# Editing a minibinder against a DUF2591 domain-containing protein

The binder covers a surface of the DUF2591 domain-containing protein made up of an alanine-rich helix, the edge of a strand and neighbouring loops, with several phenylalanines among them. The binder has 91 residues and meets this surface with an N-terminal loop, two helices and the loop between them.

Target sequence: MSTDRELLELAAKAINGIYDSGTGCISLDGGIDYEQWEPLDDAGDAFRLAAALQFSVDFENGSVWGAGDLDMTRLGKVSVEQPCFRRAIVEAAAEIGRSMP

Starting binder: KVILRFFFASPFSLDKNREEYIKKLIDNSDEIKNDLKQIAKLIKDYGYYGDEIMEMVDHYFDYLYAIAEGDEEAIKIVDDLKKVFYEILNN

This is the structural model for those sequences.
């Protein structure tokens, strides 16, 4: 729970959002409007996160790469034991959020 | 490599940059088509992983149609991308 909460807070930060862990909602307008946002559990939310950050998702190798060419840093990897592209995308977004001031 | 790529369009700000995003869709349609062909082949080869990948591709088409909304040329391009994808998947 706390690990996923931390990932979601960082992933939201990466897209300049404010995550409210108590409600599972994100605000993208500075805290005025909130909407349900569950990218670890909802493929649509995960997809929109990846699109917003312009990720490249390599389905064959189970990896998520940052914006730019194929030389960009691998930001996420799909677990062999519990494969989940949604989690790999959230973890990649969290890496970006973690690097932000 | 079998890659799903995004062409510089944020789903959170489509209305503000629609003309730019439609141009990027049109300009990159051949690359997107090639990527989708490879994804379709992967789905055929790996059956059960195909369901998870297929879910992401369905959202990708929704994303492309959202970009194309209101532009007849762009909509036809997305229709063709979807047609090519399913032709490979079903054969």
């Amino acid at each position: 729970m706390s690990t996923d909460r931390e990932l979601l807070e960082l992933a939201a930060k990466a897209i300049n959002g404010i995550y409210d862990s108590g409600t599972g909602c994100i605000s993208l307008d500075g805290g005025i409007d909130y909407e349900q946002w569950e990218p670890l559990d909802d493929a649509g939310d995960a997809f929109r996160l990846a699109a917003a950050l312009q990720f490249s998702v390599d389905f064959e190798n189970g990896s998520v790469w940052g914006a730019g060419d194929l030389d960009m840093t691998r930001l996420g990897k799909v677990s062999v034991e519990q494969p989940c592209f949604r989690r790999a995308i959230v973890e990649a977004a969290a890496e970006i959020g973690r690097s932000m001031p | 490599k079998v890659i799903l790529r995004f062409f510089f369009a944020s789903p959170f700000s489509l209305d503000k940059n629609r003309e730019e995003y439609i141009k990027k869709l049109i300009d990159n349609s051949d690359e997107i088509k090639n990527d989708l062909k490879q994804i379709a082949k992967l789905i055929k080869d790996y059956g059960y992983y195909g369901d998870e990948i297929m879910e992401m591709v369905d959202h990708y088409f929704d994303y492309l149609y959202a970009i194309a909304e209101g532009d007849e040329e762009a909509i036809k391009i997305v229709d063709d991308l979807k047609k090519v994808f399913y032709e490979i998947l079903n054969n």

All structures and binding changes here are computed predictions, and none is measured. Each variant is made from, and compared with, the best design so far, called the current lead.

## Y to K at position 60

Q: Binder Y60, in helix 2, rests against target F47. Is Y to K at position 60 predicted to impair binding?

A: Yes, predicted binding is severely impaired, and the edit is dropped. The variant cannot be placed reliably on the target. A charged lysine is probably a poor substitute for a ring beside phenylalanine.

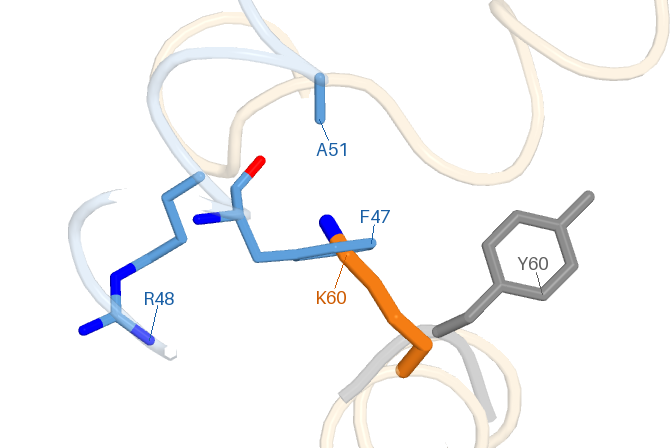
Y to K at position 60, overlaid on the earlier pose, with the old side chain gray, the new one orange and target F47, R48 and A51 blue. Throughout, dashed lines are the polar contacts of just the one model drawn; the text follows the consensus of the predictions, so the two can differ.

## L to V at position 42

Q: Binder L42, in helix 1, touches target F59. With L to V at position 42, is the variant expected to bind less or more avidly?

A: Less avidly in the prediction, so leucine stays. No dependable binding arrangement emerges. Valine may reach too short a distance, and its branching suits helices less well.

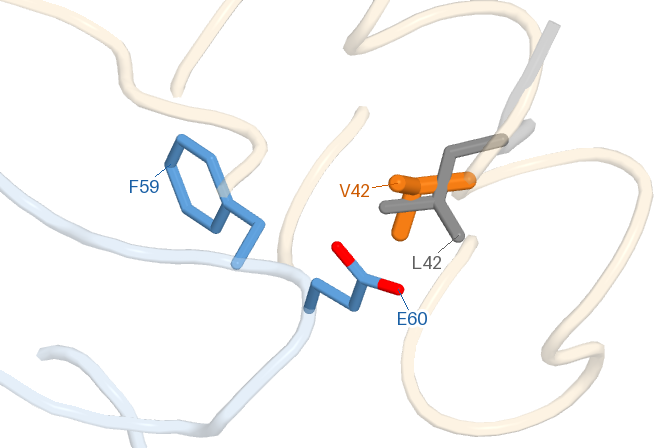
L to V at position 42, beside target F59 and E60.

## F to Y at position 12

Q: Binder F12, in the N-terminal loop, contacts target L28 and A52. How does predicted binding shift, if at all, with F to Y at position 12?

A: It shifts sharply upward, and this variant becomes the current lead. Y12 keeps both contacts, adds target I15 and R48, and hydrogen-bonds to target W37. Binder R5 also gains target S56. The added hydroxyl probably anchors the ring in place.

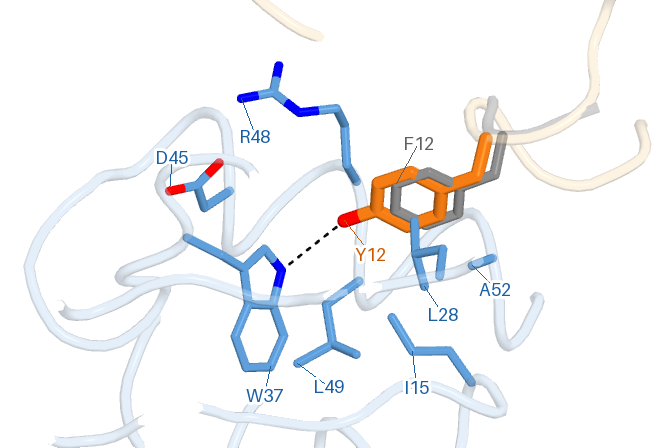
F to Y at position 12, among target I15, L28, W37, R48 and A52.

## F to L at position 6

Q: Binder F6, in the same loop, lies against target F47, A50 and A51. What would you anticipate from F to L at position 6?

A: A decline in predicted binding, so the edit is dropped. Leucine keeps those contacts and adds a backbone hydrogen bond with target F55. Binder K1 and Y63 gain contacts, while R5 loses target S56. These changes do not readily explain the decline.

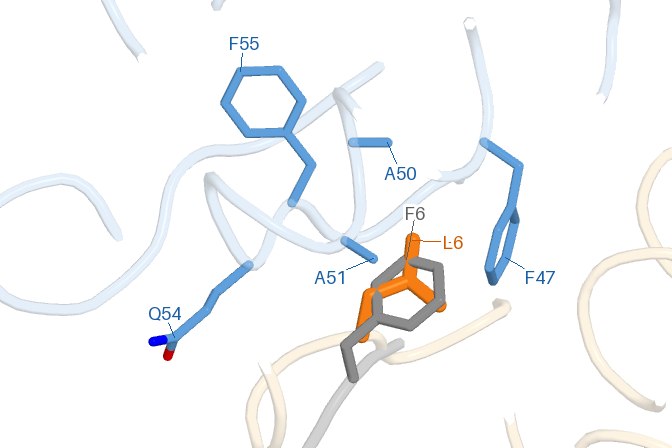
F to L at position 6, near target F47, A50, A51 and F55.

## P to A at position 11

Q: Binder loop residue P11 sits against target R48, A51 and A52. Does P to A at position 11 impair modelled binding?

A: Yes, greatly, and proline stays. Alanine makes no lasting target contact, and binder R5 loses target S56. Proline's ring likely both supplies packing surface and stiffens the loop beside binder Y12.

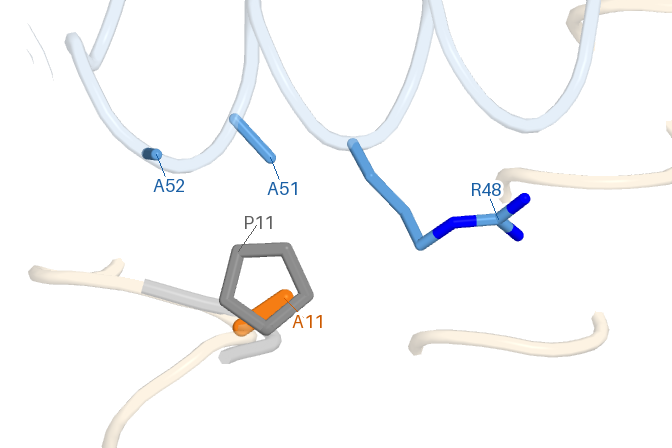
P to A at position 11, with target R48, A51 and A52.

## I to F at position 39

Q: Binder I39, in helix 1, meets target F59. Does I to F at position 39 give less or more avid predicted binding than the current lead's?

A: Much less avid, so isoleucine stays. The ring still touches target F59, but binder V2 and R5 lose target E60 and S56, respectively, while binder Y63 gains target A51. The extra bulk may displace the binder's N-terminal stretch.

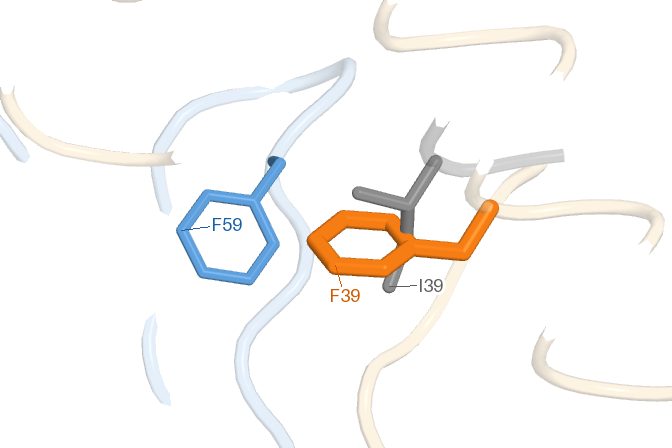
I to F at position 39, beside target F59.

## L to Y at position 42 and H to F at position 59

Q: Binder L42 touches target F59. Binder H59, in helix 2, contacts target A43, G44 and F47 and hydrogen-bonds to the G44 backbone. What would you anticipate from L to Y at position 42 together with H to F at position 59?

A: Predicted binding shifts upward, and both edits are carried forward. Y42 now lies against target E60. Binder F59 keeps histidine's neighbours without the hydrogen bond. Binder V2 gains target F59, and binder M56 loses target I89. Phenylalanine may suit the largely nonpolar helix patch, and tyrosine has the reach valine lacks, but neither edit can be credited alone.

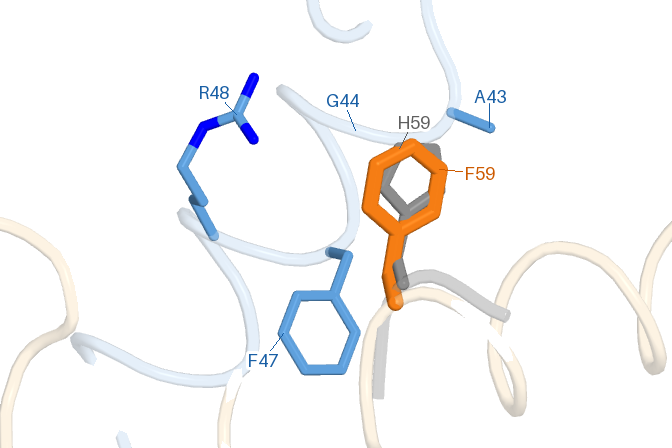
H to F at position 59, with target A43, G44, F47 and R48.

## F to L at position 6 and Y to F at position 12

Q: In the current lead, binder F6 has no persistent target contact, and binder F7 covers target F47 and A51. Binder Y12 touches target I15, L28, R48 and A52 and bonds to W37. What would you expect from F to L at position 6 with Y to F at position 12?

A: A steep decline in predicted binding, and neither edit is kept. F12 loses target W37 and R48. L6 settles against target F47, A50, A51 and Q54, while binder F7 leaves F47 and A51. Either edit could be responsible.

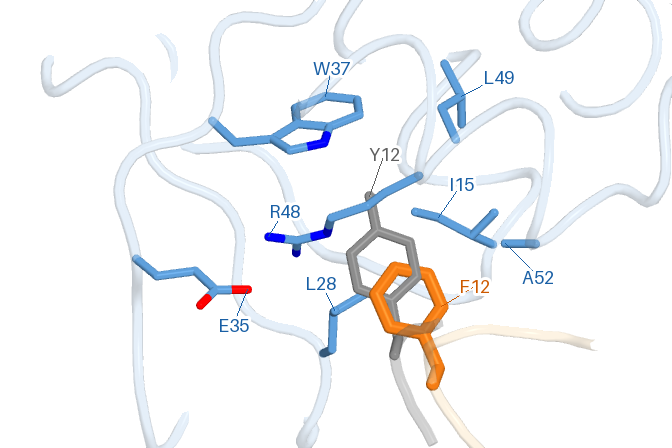
Y to F at position 12, among target I15, L28, W37, R48 and A52.

## F to L at position 6, with binder Y42 and F59

Q: Binder F6 still lacks a regular partner on the target. Does F to L at position 6 alone impair predicted binding?

A: Yes, severely, so phenylalanine stays. L6 contacts target F47, A50 and A51 and forms a backbone hydrogen bond with F55. Binder F7 loses target F47 and A51, and binder R5 loses target S56. Leucine seems to serve this patch less well than a phenylalanine from either position, which would also fit its earlier decline.

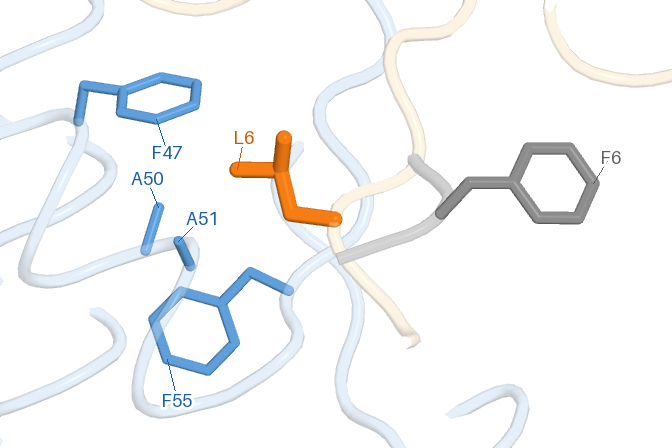
F to L at position 6, with the old binder overlaid on the new pose, near target F47, A50, A51 and F55.

## Y to F at position 12

Q: Binder Y12 bonds to target W37 amid I15, L28, R48 and A52. With only Y to F at position 12, is modelled binding less or more avid?

A: Far less avid, and tyrosine stays. The target W37 bond and R48 contact disappear while the rest holds. This isolates the hydroxyl and supports its likely role as an anchor.

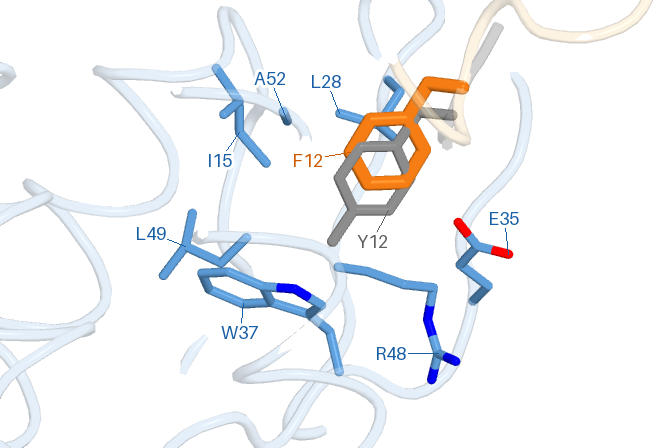
Y to F at position 12, beside target I15, L28, W37, R48 and A52.

## F to Q at position 7

Q: Binder loop residue F7 nestles among target F47, A51, Q54 and F55. How does computed binding shift, if at all, with F to Q at position 7?

A: It shifts far downward, and the edit is dropped. Glutamine only grazes target Q54 and S56. Binder F6 moves onto target A50 and A51, while binder Y49 loses target P83 and F85. A polar amide probably cannot replace the ring on this mostly hydrophobic patch.

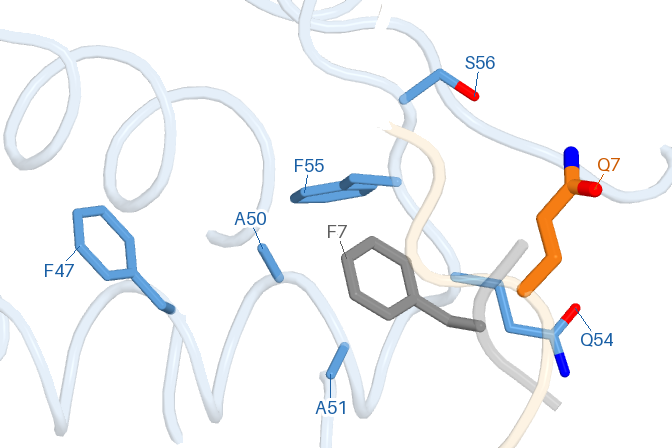
F to Q at position 7, near target F47, A51, Q54, F55 and S56.

## E to R at position 52

Q: Binder E52, in helix 2, touches target F85 and hydrogen-bonds to the backbone of F85 and R86. What would you anticipate from E to R at position 52?

A: A large decline in predicted binding, so glutamate stays. Arginine touches only target P83, and binder F6 replaces F7 against target F47 and A51. Glutamate presumably accepts hydrogen bonds from backbone NH groups, which arginine's side chain cannot do.

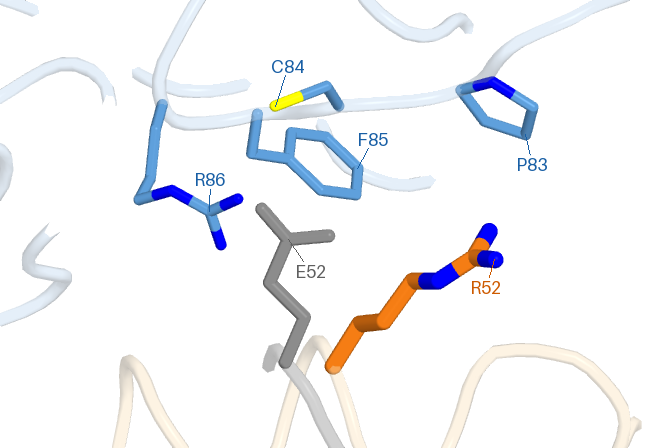
E to R at position 52, with target P83, C84, F85 and R86.

## Y to F at position 49

Q: Binder Y49, in the loop between the helices, leans on target P83 and F85. Does Y to F at position 49 impair predicted binding?

A: No, it is left essentially intact, and the current lead stands. Phenylalanine keeps both contacts, suggesting that this hydroxyl contributes little.

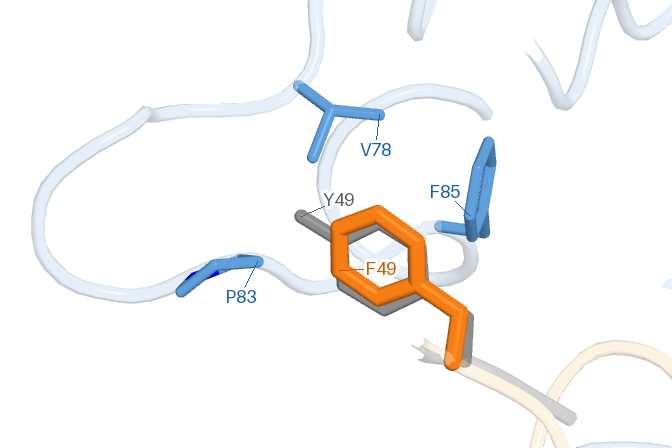
Y to F at position 49, near target V78, P83 and F85.

## F to Y at position 59

Q: Binder F59 covers target A43, G44 and F47. With F to Y at position 59, is the variant predicted to bind less or more avidly?

A: About equally avidly, so the edit is not kept. Tyrosine has the same neighbours, and binder M56 regains target I89. The shared ring probably does the work.

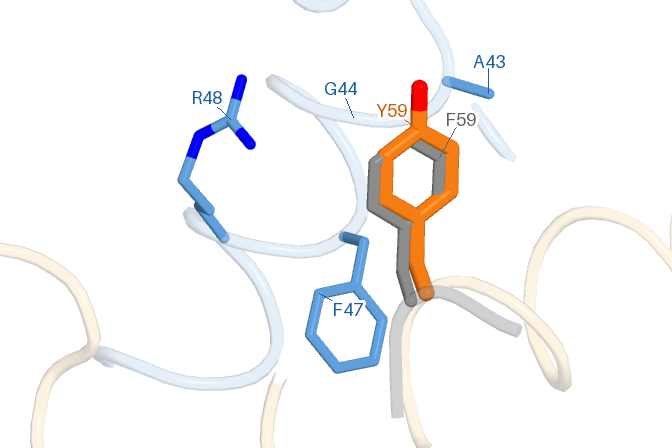
F to Y at position 59, with target A43, G44, F47 and R48.

## I to V at position 53

Q: Binder I53, in helix 2, contacts target F59. How does modelled binding shift, if at all, with I to V at position 53?

A: It hardly shifts, and isoleucine stays. Valine still reaches target F59, which may explain the tolerance. Binder E52 loses its bond to target R86 at no evident cost.

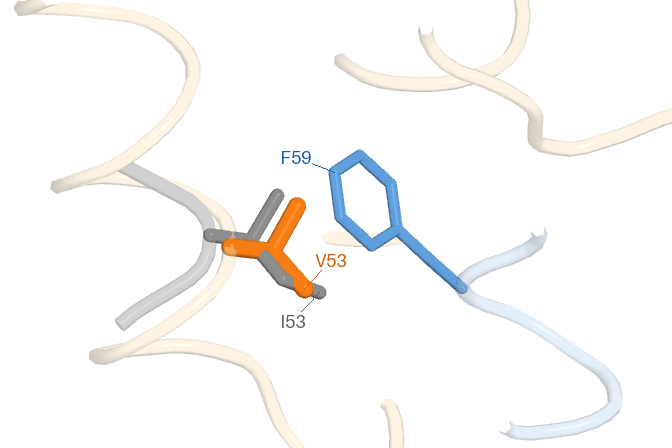
I to V at position 53, beside target F59.

## Y to M at position 49

Q: Binder Y49 lies against target P83 and F85. What outcome would you anticipate from Y to M at position 49?

A: An improvement in predicted binding, making this variant the current lead. Methionine keeps both contacts, binder I53 gains target F85, and binder M56 regains target I89. A flexible nonpolar chain may let helix 2 settle more closely than either ring allows.

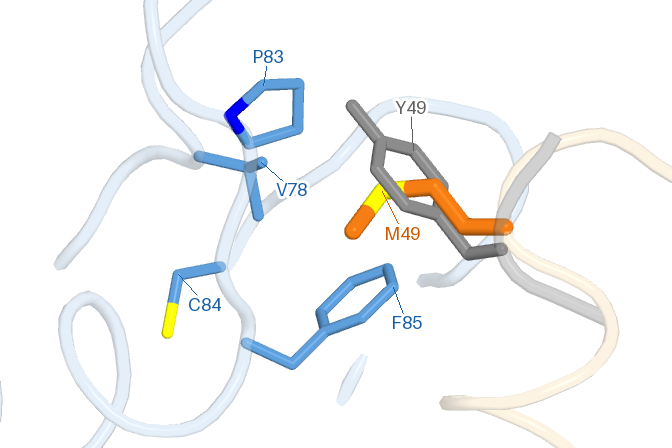
Y to M at position 49, near target V78, P83, C84 and F85.

## The overall best design

The best design carries F to Y at position 12, L to Y at position 42, Y to M at position 49 and H to F at position 59. Its predicted binding is far better than the starting binder's, and its interface is modelled with confidence.

Final binder: KVILRFFFASPYSLDKNREEYIKKLIDNSDEIKNDLKQIAKYIKDYGYMGDEIMEMVDFYFDYLYAIAEGDEEAIKIVDDLKKVFYEILNN

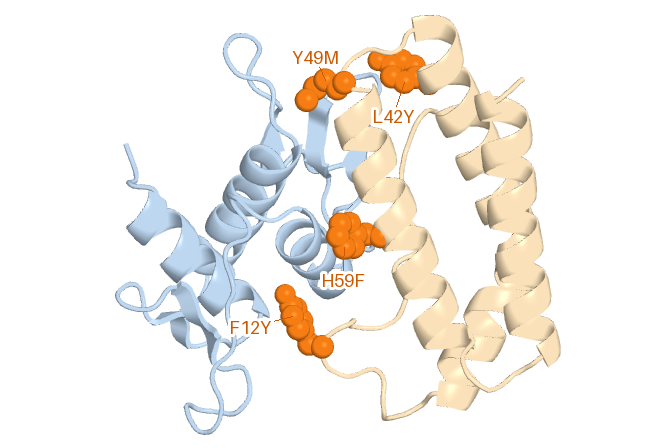
The whole final complex, with the target pale blue, the binder pale orange and side chains that differ from the start as orange spheres.

## What this target wants from a binder

In the binder's N-terminal loop, the predictions favor phenylalanines at positions 6 and 7, proline at 11 against the target helix, and tyrosine at 12 for its bond to target W37. Binder V2 and L4 pair through their backbones with target F59 and V57.

In and between the binder's helices, they favor isoleucine at 39 against target F59, glutamate at 52 for the backbone at target F85, and methionine at 49 beside target P83 and F85. Aromatic rings at binder positions 59 and 60 suit target F47, although the gain at 59 is seen only together with tyrosine at 42. Position 53 accepts isoleucine or valine.

The predictions disfavor losing the binder's hydroxyl at 12 or proline at 11, putting leucine at 6, or replacing the rings at 7 and 60 with flexible polar or charged chains. They also count against extra bulk at 39, a shorter side chain at 42 and charge reversal at 52.